Mutating a nanobody against a MoaD/ThiS family protein

The target is a MoaD/ThiS family protein from Flexistipes, or possibly one domain of it. The site combines a patch of β-strands, neighbouring loops, a little helix and the glycine-rich C-terminal tail.

Target sequence: MIKVKIYGILRGYTGAAGLDLKNGITAAEIKSRLFGDKLDHSYIKVLLNGEHVDDKTVLADTSVSLFYIGGGGYPGG

Starting nanobody: DVQLQESGGGLVQAGGSLRLSCAASGSLSSHIATGWWRQAPGKEREFVARILYGEITKLADSVKGRFTISIDSAENTLALQMNRLKPEDTAVYYCFAWDDVVYWGQGTQVTVSS

Computed backbone of the complex, before any changes:
Amino acid sequence: MIKVKIYGILRGYTGAAGLDLKNGITAAEIKSRLFGDKLDHSYIKVLLNGEHVDDKTVLADTSVSLFYIGGGGYPGG
Amino acid sequence: DVQLQESGGGLVQAGGSLRLSCAASGSLSSHIATGWWRQAPGKEREFVARILYGEITKLADSVKGRFTISIDSAENTLALQMNRLKPEDTAVYYCFAWDDVVYWGQGTQVTVSS
């Protein structure tokens, strides 16, 4: 399964700080399932081991963290 | 507004260690991101390390395995532990805090002699 840890304003949309999802879905599909058409999905960051995961990456048996990080000037590399 | 003050810089021999600290006027754990950049003479600033929500770390490839980033909640300080220092680590190190607006410290000099 995919363990999803949710931070910041995203928790207001999911109602939870953590969720489990079935294997074999992409990062983009996680965003769609959890947020629908809410929020600008380009600002929803999916991180695996602190590193950004591309929207097309298929996930399985892993843990990811989701953040809403918008705006220019983000200095986090 | 957050005010940030770096300390702990200095002169150290190659292979040595330094620990940098960044004190903040507000709670560091309330910011989305906190971390470090550095600027060597004649070069542009480069990313060193950051921590998200006090939990999720990222380090630049050039410092992985040698540097560690952490937050001391009791002291409200951001720390950068720098081990196995190399001459190429010589730079002014700046801490930052970010919550849609970035705040920078004034910098602390680290000089690694061969």

Residues are numbered sequentially along each chain, not by an antibody scheme, and mutations are always in the binder. All structures and binding effects here are computed rather than measured.

1. Is Tyr53→His + Lys58→Asn predicted to bind more tightly than the starting design? Both residues lie in CDR2 and have no known contacts, since the starting design cannot be placed reliably on the target. No, less tightly. The variant, with a smaller ring and one positive charge fewer, cannot be placed either, so no contacts explain the decline.

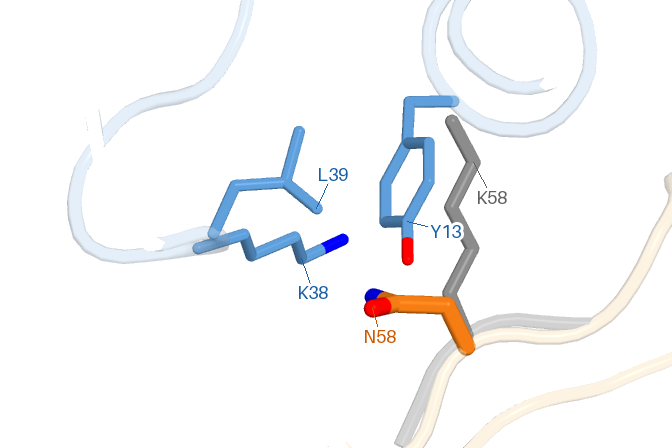
Lys58→Asn near the target's Tyr13, Lys38 and Leu39, with the old binder laid onto the new pose, the old side chain gray, the new one orange and target residues blue. Throughout, dashed lines are the polar contacts of just the one model drawn; the text follows the consensus of the predictions, so the two can differ.

2. Is Ile56→Val, at another CDR2 residue with no known contacts, an improvement over the starting design? Yes, a predicted improvement, and it becomes the best design so far. A credible pose appears, with Val56 against the target's Tyr7 and Phe67. Valine stays hydrophobic while shedding one carbon, which may let the loop fit this aromatic patch.

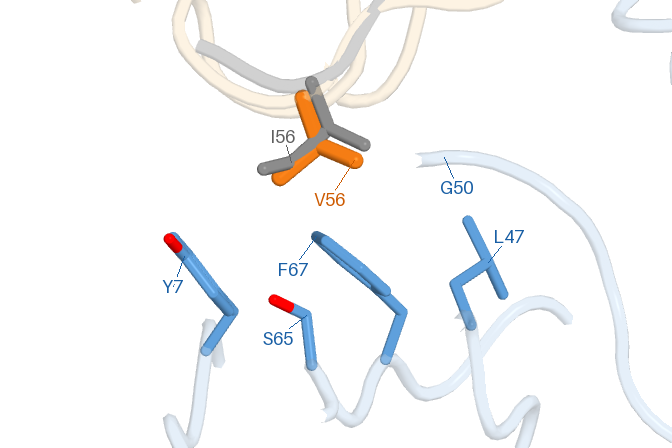
Ile56→Val with the target's Tyr7, Leu47, Gly50 and Phe67.

3. Good or bad for binding: Tyr53→Ile, where the tyrosine rests on the target's Tyr7, Gly8 and Phe67? Neither, by prediction, and it is set aside. Ile53 meets the target's Tyr7, Leu47 and Phe67, and the pose shifts. The binder gains packing through Ile32, Val56 and Asp100 but loses hydrogen bonds from Arg50 and Glu55 and a Leu52 contact, changes that may cancel out.

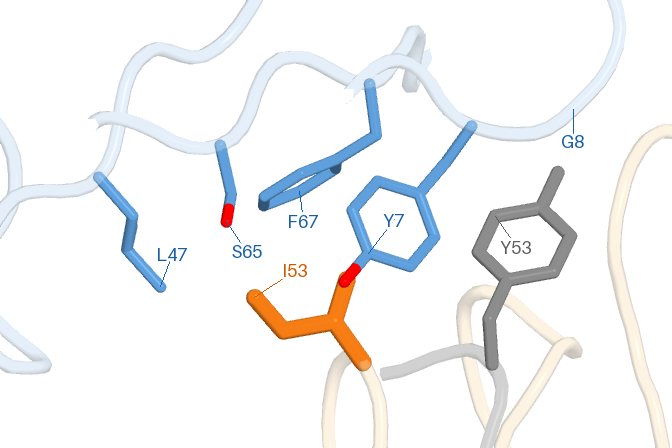
Tyr53→Ile with the target's Tyr7, Gly8, Leu47 and Phe67.

4. Would you expect Val56→His + Leu59→Asp to help the binder engage the target? In CDR2, Val56 lies on the target's Tyr7 and Phe67, while Leu59 grazes its Glu51. No, the pair should hinder engagement greatly, and no reliable pose remains. Histidine may be too large and polar for the patch, and aspartate may repel the target's Glu51.

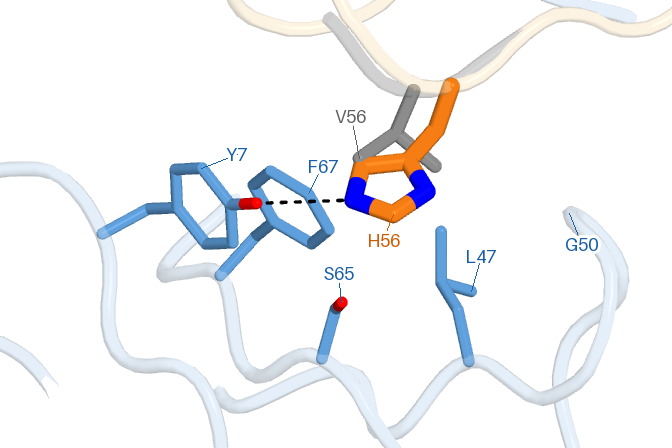
Val56→His with the target's Tyr7, Leu47, Gly50 and Phe67.

5. Is Ser30→Asp + Tyr53→Ile likely to gain or lose affinity? Ser30, in CDR1, has no consistent contact, and Tyr53 rests on the target's Tyr7, Gly8 and Phe67. It is predicted to gain, and both mutations are kept. The pose shifts, with the binder's Ile53 and Ile32 both against the target's Tyr7 and Phe67. Since Ile53 alone changed little, Asp30 appears to make the difference, though its faint contact with the target's Tyr7 does not explain why.

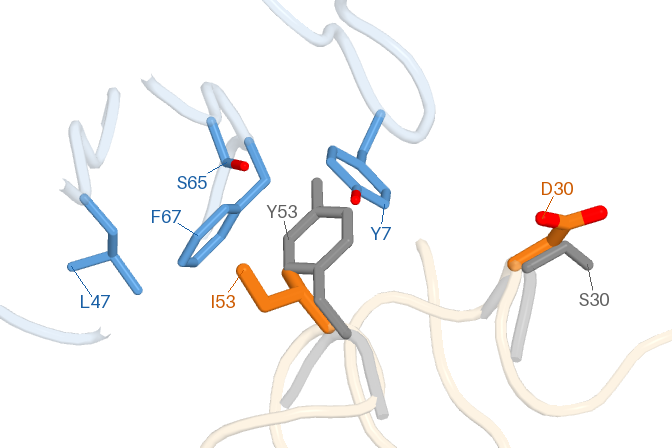
Ser30→Asp + Tyr53→Ile with the target's Tyr7, Leu47 and Phe67, the old binder laid onto the new pose.

6. Does Asp30→Asn + Asp100→Thr bind more tightly than the best design so far? Asp30 brushes the target's Tyr7, and Asp100, in CDR3, leans on its Ile9. No, it is predicted to bind far less tightly, with no dependable pose. Losing the charge at 30 could matter, as could a β-branched side chain at 100, but the pair cannot separate them.

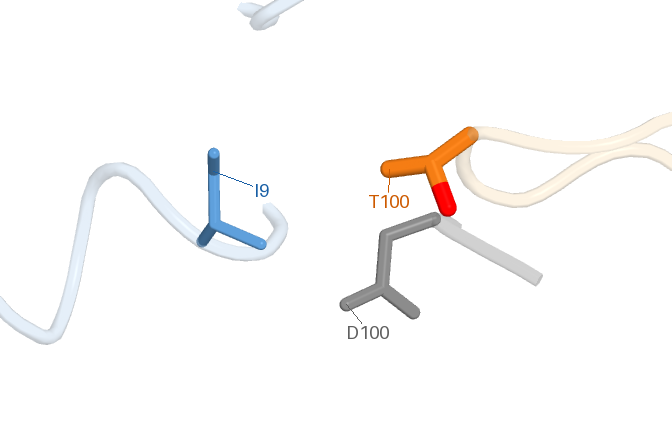
Asp100→Thr with the target's Ile9.

7. Is Ile53→Val + Val102→Ile an improvement? Ile53 touches the target's Tyr7, Leu47 and Phe67, and Val102, in CDR3, sits on its Pro75. No, it is modelled as on par and is not kept. Val53 no longer reaches the target's Leu47 but retains both rings, while Ile102 still meets its Pro75. These conservative swaps seem to preserve the packing that matters.

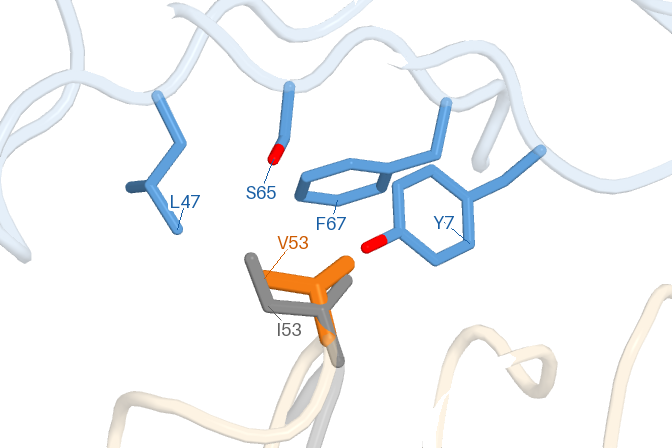
Ile53→Val with the target's Tyr7, Leu47 and Phe67.

8. Good or bad for binding: His31→Met, at a CDR1 residue with no lasting target contact? Neither is predicted, so the histidine stays. Met31 only skims the target's Tyr7, suggesting a peripheral position. Elsewhere, the binder's Asp30 forms a salt bridge with the target's Arg11, Asp100 bonds to the backbone of its Ile9, and Trp104 reaches its Pro75, all without a net benefit.

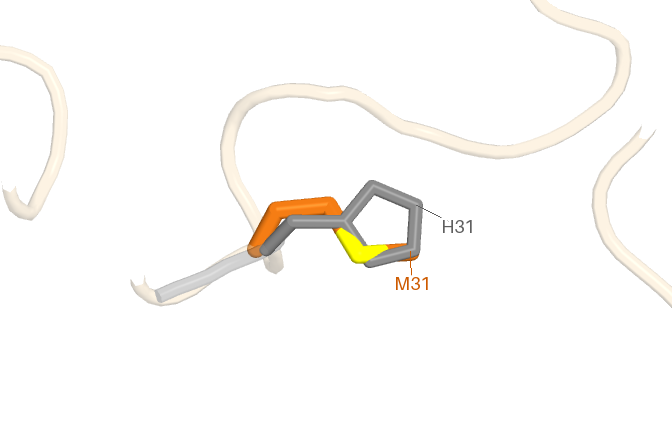
His31→Met, with no target residue close enough to be drawn.

9. Would you expect Trp98→Tyr to help, given that this CDR3 tryptophan covers the target's Ile69, Tyr74 and Pro75? No, predicted engagement seems unaffected, and tryptophan remains. Tyr98 gives up the target's Ile69 but holds its Tyr74 and Pro75. A smaller aromatic ring apparently suffices, perhaps because flat faces pack well against both tyrosine and proline.

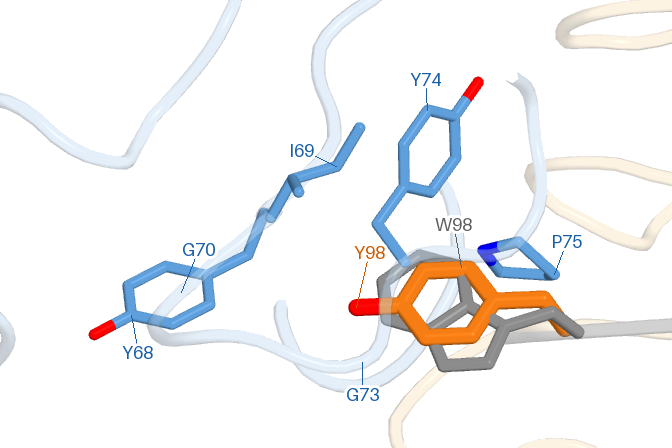
Trp98→Tyr with the target's Ile69, Gly73, Tyr74 and Pro75.

10. Is Leu52→Pro likely to gain or lose affinity, when this CDR2 leucine presses on the target's Phe67? It is predicted to lose heavily, and the variant finds no reliable pose. Proline lacks both leucine's reach and a backbone NH, so it probably removes hydrophobic packing and distorts the loop.

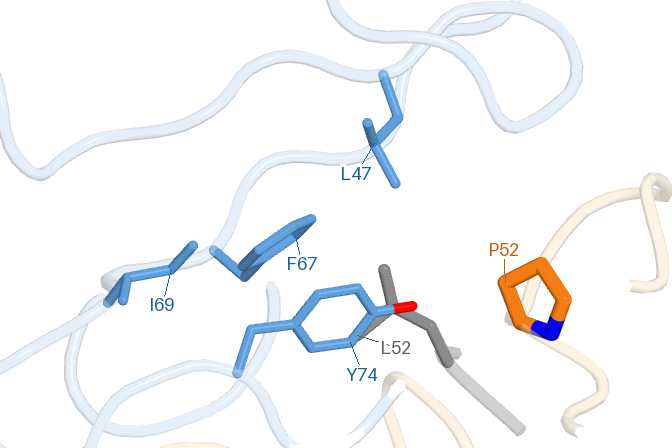
Leu52→Pro with the target's Leu47, Phe67, Ile69 and Tyr74.

11. Does Ile53→Tyr + Thr57→Ile bind more tightly? Ile53 contacts the target's Tyr7, Leu47 and Phe67, while Thr57, also in CDR2, makes no regular contact. No, far less tightly, by prediction. Tyr53 returns to the target's Tyr7, Gly8 and Phe67, and Ile57 grazes its Asn49 and Gly50. The pose shifts, pulling the binder's Ile32 off both aromatic rings and Val56 off the target's Gly50, although Leu52 and Glu55 gain contacts. Tyrosine's bulk may drive the shift, but it was about as good as isoleucine in variant 3, so Ile57 may share the blame.

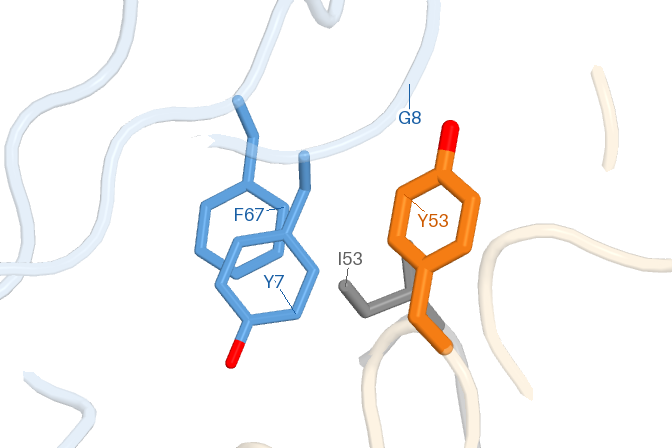
Ile53→Tyr with the target's Tyr7, Gly8 and Phe67, the old binder laid onto the new pose.

12. Is Ala33→Glu + Phe96→Pro an improvement? Ala33, in CDR1, lightly touches the target's Tyr74, and Phe96, in CDR3, lies against its Pro75. No, it is a large predicted step backward, and the pose becomes uncertain. Glutamate may push a charge into a tight, largely nonpolar space, while proline removes an aromatic contact and could disturb the base of CDR3.

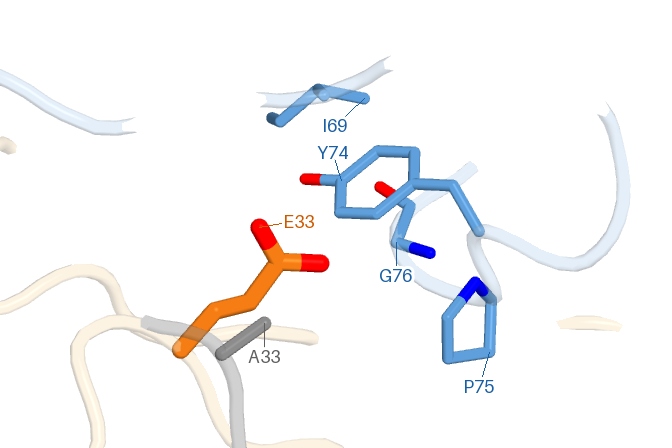
Ala33→Glu with the target's Ile69, Tyr74, Pro75 and Gly76, the variant laid onto the earlier design's pose.

13. Good or bad for binding: Ile53→Val + Asp100→Asn? Ile53 sits on the target's Tyr7, Leu47 and Phe67, and Asp100 on its Ile9. Very good, in the prediction, and both are carried forward. Val53 keeps the two rings, while Asn100 packs against the target's Ile9 and hydrogen-bonds to the backbone of its Ile9 and Tyr68. The binder's Ile32 and Trp98 also reach the target's Gly8 and Gly73, respectively. Val53 brought no gain in variant 7, which points to Asn100 without isolating it. Unlike aspartate, its amide can donate hydrogen bonds as well as accept them.

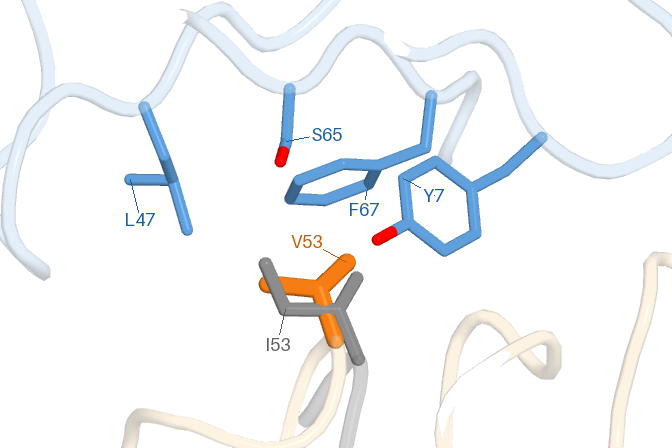
Ile53→Val with the target's Tyr7, Leu47 and Phe67.

14. Would you expect Leu52→Trp + Asn100→Val to help? Leu52 rests on the target's Phe67, and Asn100 bonds to the backbone of its Ile9 and Tyr68. No, the pair should hinder engagement severely. Trp52 adds packing on the target's Ile69 and a hydrogen bond to its Tyr74, but Val100 merely brushes its Gly72. The binder's framework residues Trp37 and Phe47 also lose contacts with the tail, though Trp37 gains another. Valine cannot replace the amide's bonds, and tryptophan may crowd the tail.

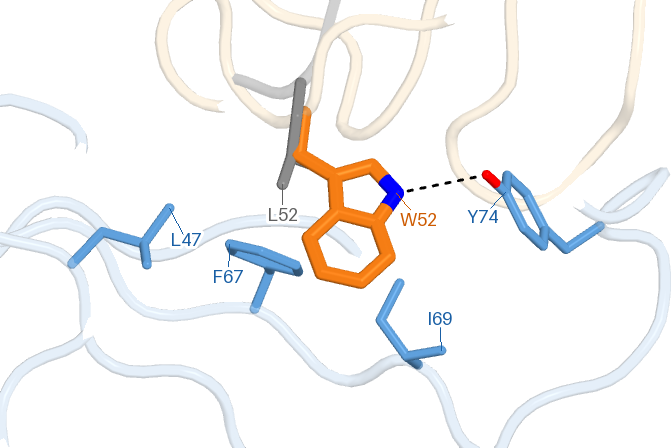
Leu52→Trp with the target's Leu47, Phe67, Ile69 and Tyr74.

15. Is His31→Met + Glu55→Gln likely to gain or lose affinity? His31 now skims the target's Tyr7, and Glu55, in CDR2, grazes its Asn49 and Gly50. It is predicted to gain, and becomes the best design so far. Met31 remains marginal, but Gln55 hydrogen-bonds to the backbone of the target's Gly50. The binder's Ser29 backbone bonds to the target's Lys5, and Asp30 pairs with its Arg11. Met31 and that salt bridge brought no gain in variant 8, so the neutral amide of Gln55 is the likelier contributor, though untested alone.

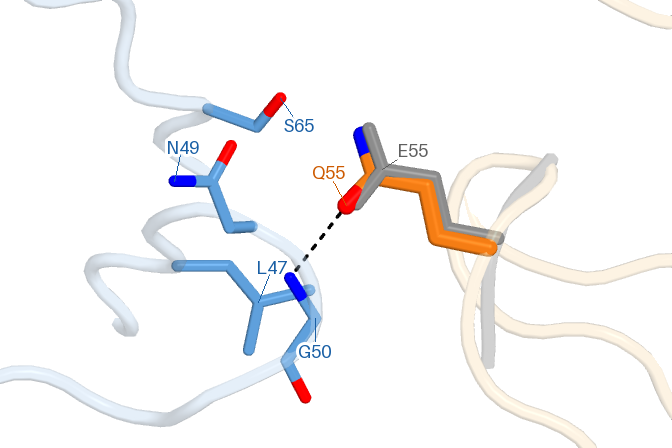
Glu55→Gln with the target's Leu47, Asn49, Gly50 and Ser65.

16. Does Leu52→Phe + Val56→Leu bind more tightly? Leu52 meets the target's Phe67, and Val56 its Gly50. No, it is predicted to bind much less tightly. Phe52 extends to the target's Ile69 and Tyr74, and Leu56 to its Leu47, but the binder's Arg50 loses its hydrogen bond to the backbone of the target's Gly76. The extra bulk probably overfills the interface despite adding contacts.

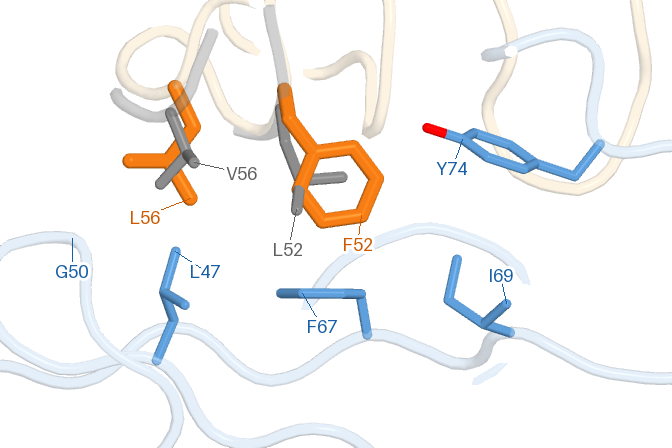
Leu52→Phe + Val56→Leu with the target's Leu47, Gly50, Phe67, Ile69 and Tyr74.

17. Is Asp99→Ala an improvement, given that this CDR3 aspartate only brushes the target's Gly8 and Ile9? No, it is a major predicted step backward, leaving no trustworthy pose. Such light contacts do not explain the loss. The aspartate may help hold CDR3 in shape.

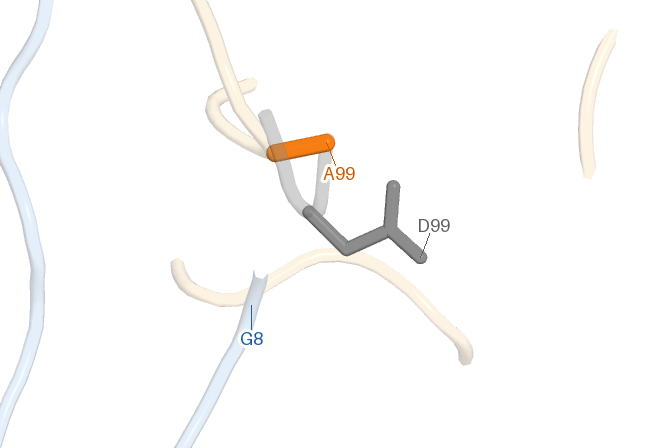
Asp99→Ala with the target's Gly8.

The best design overall is variant 15, predicted to bind far better than the start and with a confidently modelled interface. It carries Ser30→Asp + His31→Met + Tyr53→Val + Glu55→Gln + Ile56→Val + Asp100→Asn.

Final nanobody: DVQLQESGGGLVQAGGSLRLSCAASGSLSDMIATGWWRQAPGKEREFVARILVGQVTKLADSVKGRFTISIDSAENTLALQMNRLKPEDTAVYYCFAWDNVVYWGQGTQVTVSS

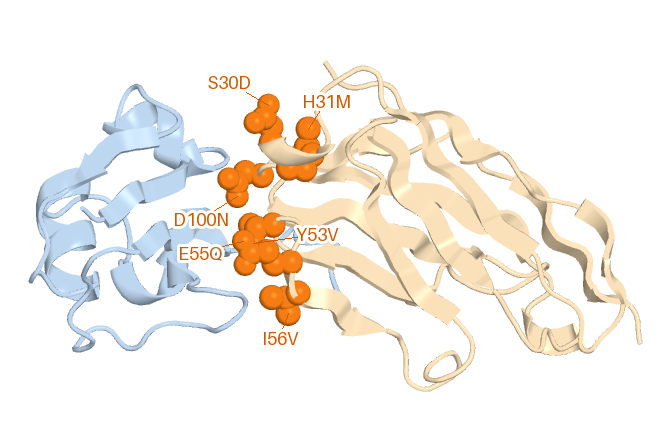
The final complex, with the target pale blue, the binder pale orange and side chains that differ from the start shown as orange spheres.

The predictions favor compact aliphatic side chains on the target's strands: binder Ile32 and Val53 over its Tyr7 and Phe67, Leu52 on its Phe67, and Val56 against its Gly50. For the target's tail, they favor aromatics at binder positions 37, 47, 96 and 98, with Arg50 and Lys58 supplying hydrogen bonds. Of these tail contacts, only position 98 was varied alone, and it accepts tryptophan or tyrosine.

Around these patches, the predictions favor amides at binder positions 55 and 100 to bond with the target's backbone, an aspartate at 30 near the target's Arg11, and a retained Asp99. They disfavor proline at binder position 52 and, on evidence from paired mutations, aromatics at 52, anything larger than valine at 56, β-branched residues at 100, and glutamate at 33 combined with proline at 96.